Client: What surface of the target does the binder cover?

Consultant: A largely helical, nonpolar patch with charged residues around it, on a TetR family transcriptional regulator C-terminal domain-containing protein from Pectobacterium aquaticum. All structures and effects on binding here are computed, not measured.

Client: The target sequence is MAQMRVALDQPKLRDSIQSYFNFIINSMTIGEPARGCLSTKVALGSGVLDAPIREALQNMLDEIEQIFKTRLSRSEDQADLRVPADEAALLLLTFTRGLVVIERVYQDKVKLNMIAQLFINLLFGNATDHCTHR

The starting minibinder, our first reference, is MTKEEALNGLAEIAAGNDPKKAEAAKEVFFMEFFIGNDPLADVDLSQFSNAEEVLDYFMEEYQ

Folding the sequences together gives this model.
Amino acid sequence: MAQMRVALDQPKLRDSIQSYFNFIINSMTIGEPARGCLSTKVALGSGVLDAPIREALQNMLDEIEQIFKTRLSRSEDQADLRVPADEAALLLLTFTRGLVVIERVYQDKVKLNMIAQLFINLLFGNATDHCTHR
Amino acid sequence: MTKEEALNGLAEIAAGNDPKKAEAAKEVFFMEFFIGNDPLADVDLSQFSNAEEVLDYFMEEYQ
Repeated sequence: MAQMRVALDQPKLRDSIQSYFNFIINSMTIGEPARGCLSTKVALGSGVLDAPIREALQNMLDEIEQIFKTRLSRSEDQADLRVPADEAALLLLTFTRGLVVIERVYQDKVKLNMIAQLFINLLFGNATDHCTHR
Repeated sequence: MTKEEALNGLAEIAAGNDPKKAEAAKEVFFMEFFIGNDPLADVDLSQFSNAEEVLDYFMEEYQ
């Protein structure tokens, strides 16, 4: 999680979210043979998670959401964001989990980067949008 | 130990009173469940007697 905070610490919010997705997509794709299966999710998919594991996962997701919310809520950056910071944080959390599923099925980093760019454009507007309003 | 036993023990360490170990245990959960890239995928867990040993292995390999 420390590397996630570092990735999000860019001067501009859009660049921070881009840097975050660069970090996440690289982390998902490291160790080509080892990343070939979603083994832990399958191992736990046999039923109900034990209470300590479920609580640890809930706490982890809450901490990640808070990291996003803190970064997205800087006053100098909020004008760039097209949705409220708390909603963007939840969308980032959920969207990142969707990228994992897509990565495991397609194993296509270019596809992941394209999808992340679409999401960034939803949050902020297109990269060229600053000049195209009529 | 089994993967489930290791995860249960790491979950308790993450909630525990040692900040350094708690942060390292959270990192295992972050990589495995949030990133979806299992840091212990090719590790023989039967060599370990408890979650503290698993955590020490992870800290040496990733930290």

Does L7Q/G36S enhance binding?

Consultant: No, predicted binding drops sharply, with no reliable pose. In the reference, binder L7 rests on target I53, and loop residue G36 hydrogen-bonds through its backbone to target R104. Lost nonpolar contact or a less flexible loop could be responsible.

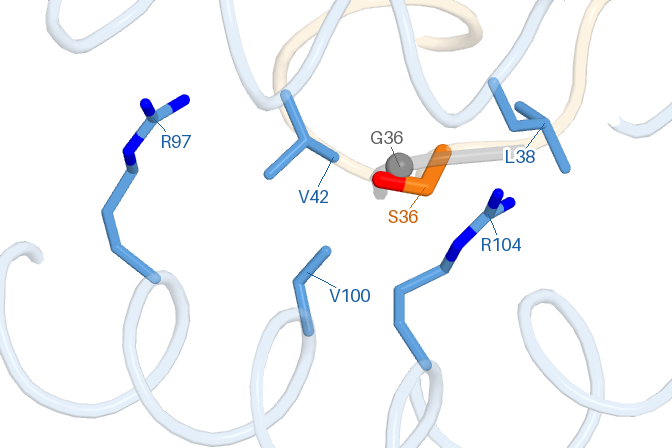
G36S near target V100 and R104, with the old side chain gray, the new orange and target residues blue, as throughout. These views use one predicted model apiece and draw its polar contacts as dashes; the text goes by what most predictions agree on, which may be fewer bonds.

Client: Would K3Y/F34M be a stronger or weaker candidate?

Consultant: Stronger, the model suggests, and it becomes the reference. Position 3 makes no steady contact either way. In the second helix, methionine 34 keeps target I64, L93 and T96 from phenylalanine's wider contacts, while binder F33 gains target M60 and L61. A flexible chain may let its neighbor settle, though neither replacement is isolated.

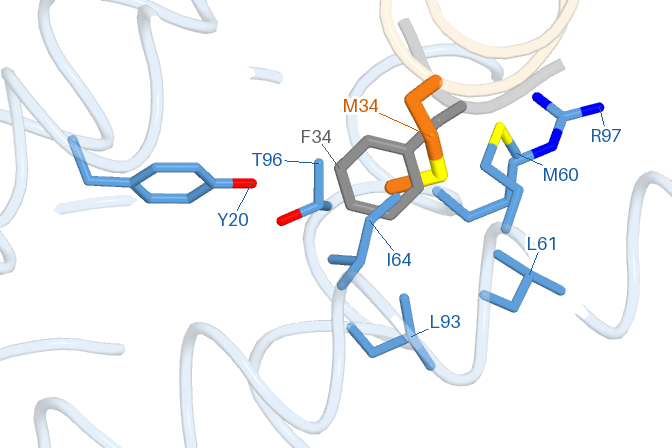
F34M among target I64, L93 and T96.

Client: Any binding penalty from E12A/K26M/F30N?

Consultant: Yes, a heavy predicted penalty, and no dependable pose. Binder E12 only grazes target P52, but K26 forms a salt bridge with target E63, and F30 covers target M1, M4, M60 and I64. Losing the charge pair or the ring could each hurt.

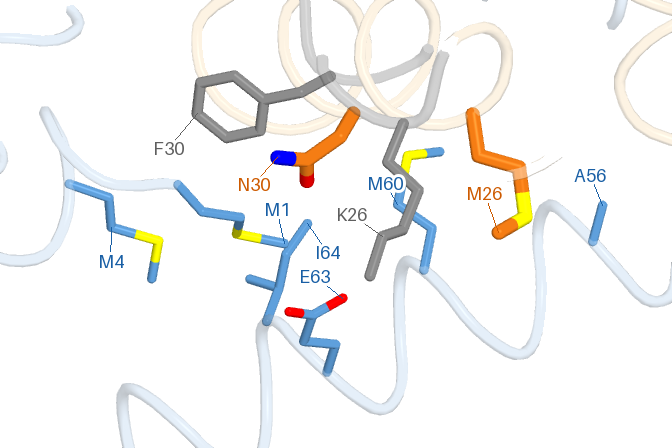
F30N and K26M near target M4, M60, E63 and I64.

Client: Could you check whether F33Y gives the target a stronger partner?

Consultant: Yes, a stronger one in the prediction, and the new reference. Tyrosine keeps the ring's contacts with target L57, M60, L61 and R97, adding A43 and a backbone hydrogen bond to R97. Its hydroxyl has no identified partner, so the gain may reflect a better-seated ring.

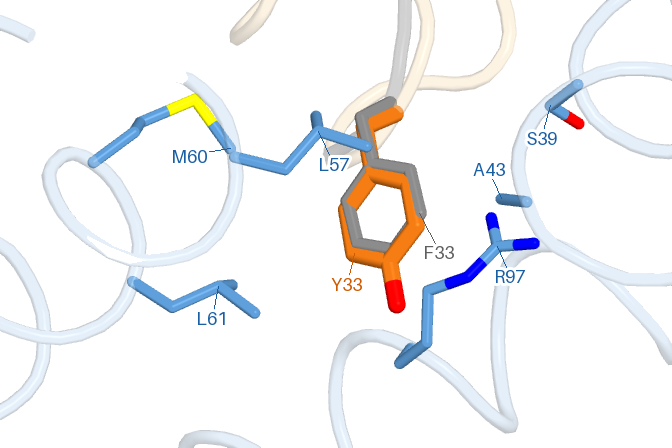
F33Y beside target A43, L57, M60, L61 and R97.

Client: Does I35A weaken or strengthen binding?

Consultant: It weakens predicted binding. Isoleucine, ending the second helix, lies against target I24 and S27. Alanine makes backbone hydrogen bonds with target S27 and M28, which apparently cannot make up for the lost packing.

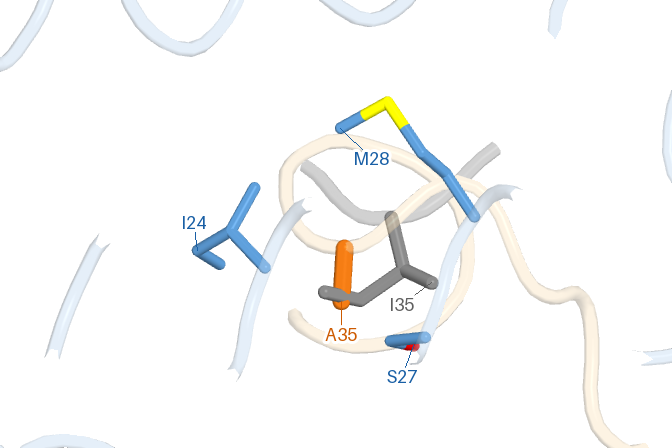
I35A near target I24, S27 and M28.

Client: True or false: E4R/F48Y/D56E binds less tightly than the reference.

Consultant: False; it is predicted to bind more tightly and becomes the reference. In the first helix, arginine turns a like-charge encounter with target D50 into a salt bridge. That is the likeliest cause, since binder positions 48 and 56 make no steady contact, but all three change together.

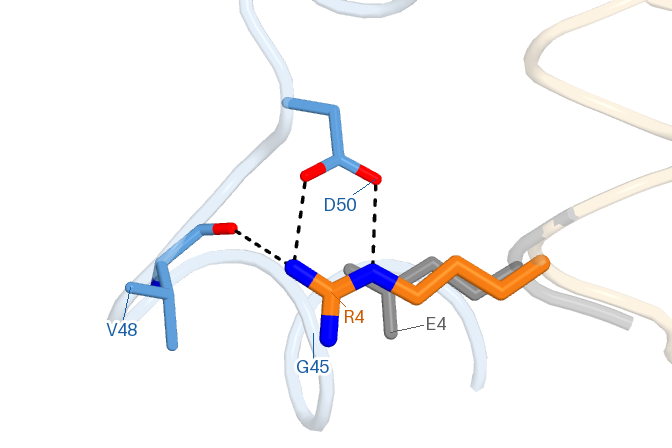
E4R near target D50.

Client: Does R4E/F30W/D38E enhance binding?

Consultant: No, it greatly reduces modelled binding. The bridge to target D50 disappears, tryptophan trades target M60 for F23, and binder E38 merely brushes several residues, including target K41 and R104. The blame cannot be divided.

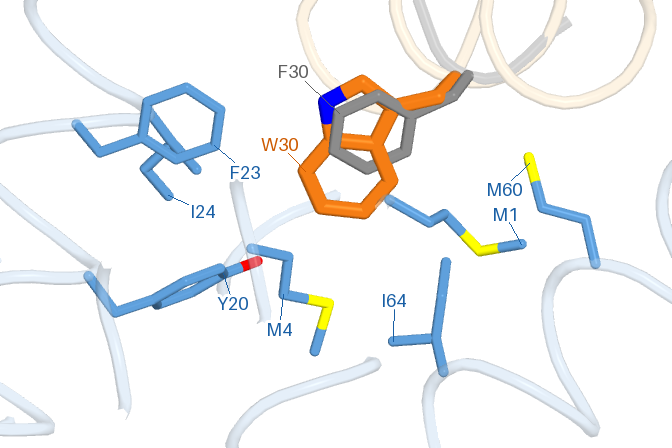
F30W among target M4, F23, M60 and I64.

Client: Would D38S be stronger or weaker?

Consultant: Much weaker, by prediction. In the binder's loop, aspartate only skims target L38, and serine only skims target R35 and S39, which explains little. Binder K26 also loses packing against target M1, M60 and E63, so the aspartate may help position the binder indirectly.

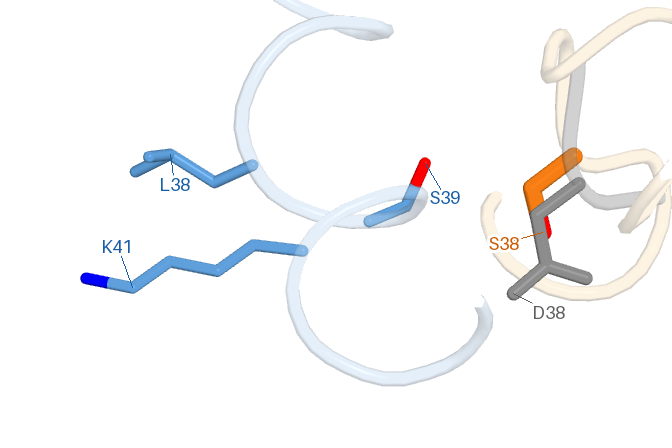
D38S near target L38, S39 and K41.

Client: Any penalty from R4E/E32I/M34Y?

Consultant: Yes, a predicted penalty. Binder E4 again faces target D50, and I32 loses glutamate's faint contact with target L38 and S39. Tyrosine 34 hydrogen-bonds to target Y20 and T96 and packs more widely than methionine, yet the combination still loses.

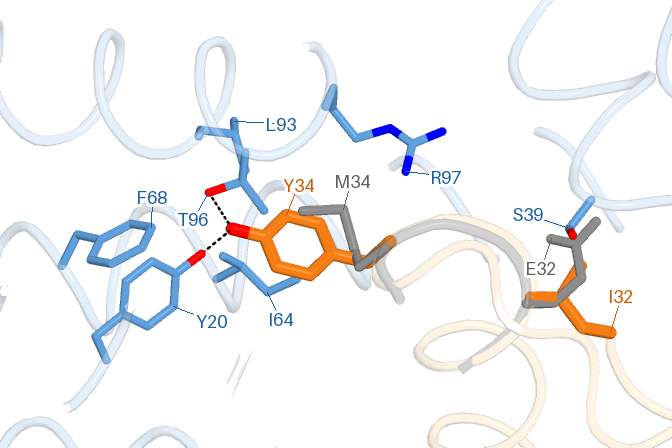
M34Y and E32I with target Y20, S39, L93 and T96.

Client: Does R4E/Y33F/I35L give the target a stronger partner?

Consultant: No, a far weaker one in the model. Repulsion replaces the bridge to target D50, while phenylalanine keeps tyrosine's packing partners. Leucine retains target S27 and gains a backbone hydrogen bond to R104 but loses I24, perhaps because it branches differently.

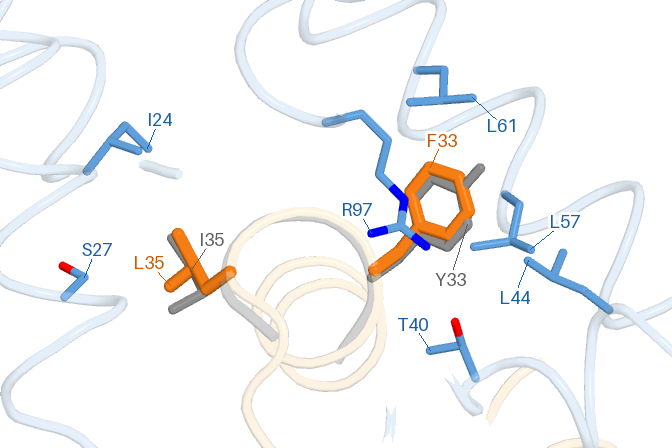
Y33F and I35L near target I24, S27, L57 and R97.

Client: Does F30S weaken or strengthen binding?

Consultant: It weakens predicted binding drastically, leaving no trustworthy pose. Serine is small and polar, and presumably cannot cover target M1, M4, M60 and I64 as the ring does.

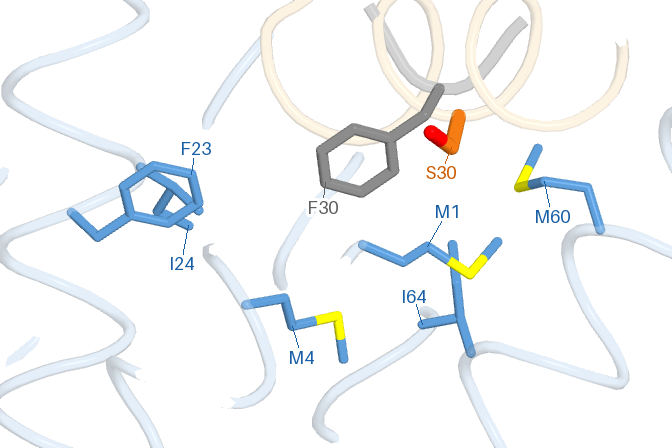
F30S near target M1, M4, M60 and I64.

Client: True or false: E32A binds less tightly than the reference.

Consultant: False; computed binding is roughly equal, so the reference stays. Glutamate hardly reaches target L38 and S39, and alanine makes a backbone hydrogen bond with L38. The acidic side chain seems dispensable.

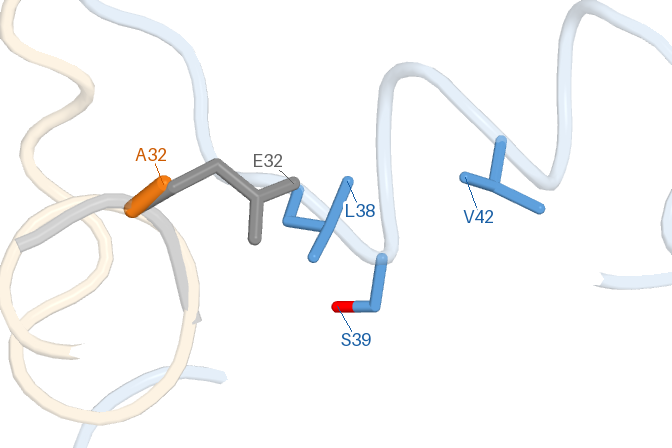
E32A beside target L38 and S39.

Client: Does A11S/G36N enhance binding?

Consultant: No, expected binding falls steeply. Serine keeps alanine's contact with target P52 but loses I53. Asparagine meets target V100 but gives up glycine's backbone bond to R104. Both candidates replacing G36 fare badly, though each carries another replacement.

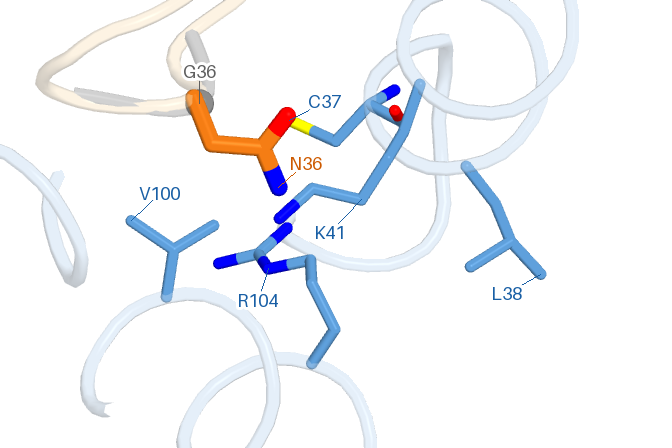
G36N near target V100 and R104.

Client: Would R4E/Y33F be stronger or weaker?

Consultant: Weaker, the prediction says. Phenylalanine keeps the ring's packing partners, but the bridge to target D50 gives way to repulsion. The drop is smaller than with I35L included, suggesting that leucine carries its own cost.

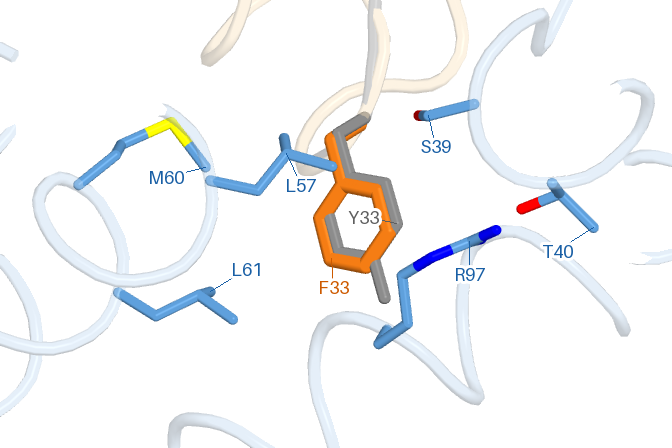
Y33F beside target L57, M60, L61 and R97.

Client: Any penalty from R4K/I35E?

Consultant: Yes, a severe one in the model, with no credible pose. Lysine preserves the positive charge that pairs with target D50. I suspect the glutamate more, since it puts a charge where isoleucine packs against target I24 and S27.

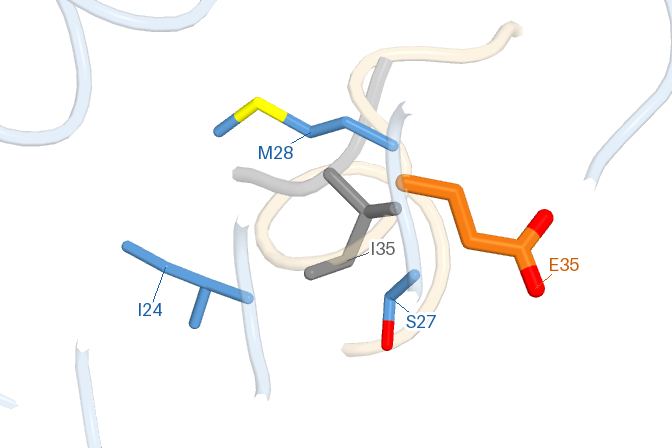
I35E near target I24, S27 and M28.

Client: Does Y33K give the target a stronger partner?

Consultant: No, a far weaker predicted partner, without a convincing pose. Lysine removes the ring from target L57, M60 and L61 and would bring positive charge near target R97, both plausibly costly.

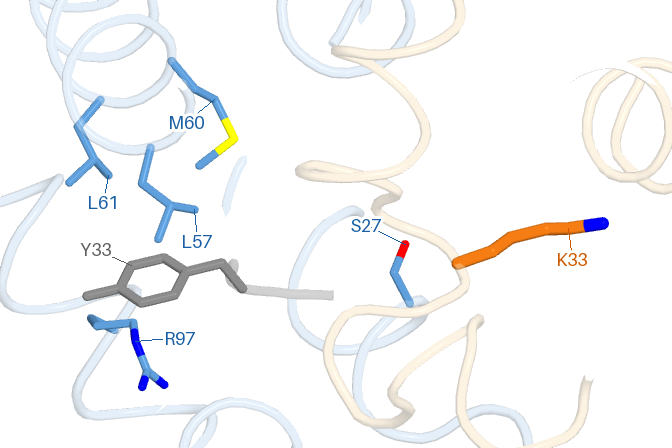
Y33K laid onto the earlier design's pose, near target L57, M60, L61 and R97.

Client: Which design comes out best overall?

Consultant: The one carrying K3Y/E4R/F33Y/F34M/F48Y/D56E, predicted to bind far better than the start, with a confidently modelled interface: MTYREALNGLAEIAAGNDPKKAEAAKEVFFMEYMIGNDPLADVDLSQYSNAEEVLEYFMEEYQ

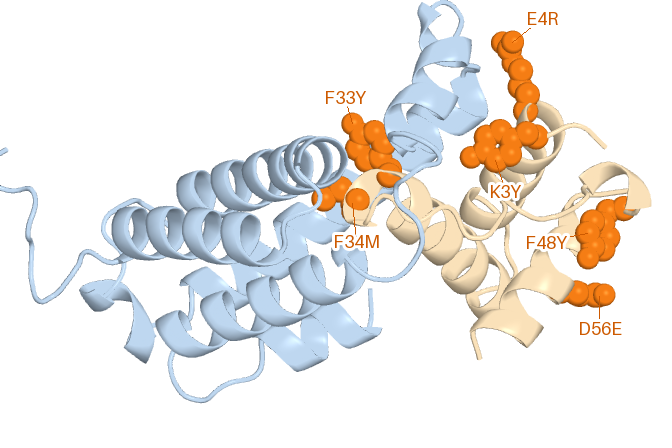
The final complex, with the target pale blue, the binder pale orange and the changed side chains as orange spheres.

Client: What does this target want from a binder?

Consultant: The predictions favor a nonpolar core on the second helix: phenylalanine at 30 against target M4, M60 and I64, tyrosine at 33 against target L57, L61 and R97, and isoleucine at 35 against target I24. They also favor aspartate at 38, for unclear reasons.

Support is less direct for methionine at 34, glycine at 36, nonpolar L7 and A11 against target I53, and positive charges at 4 and 26 facing target D50 and E63. Position 32 tolerates alanine.

The predictions argue against a small polar residue at 30, lysine at 33, shrinking or reshaping 35 and, probably, an acid facing target D50.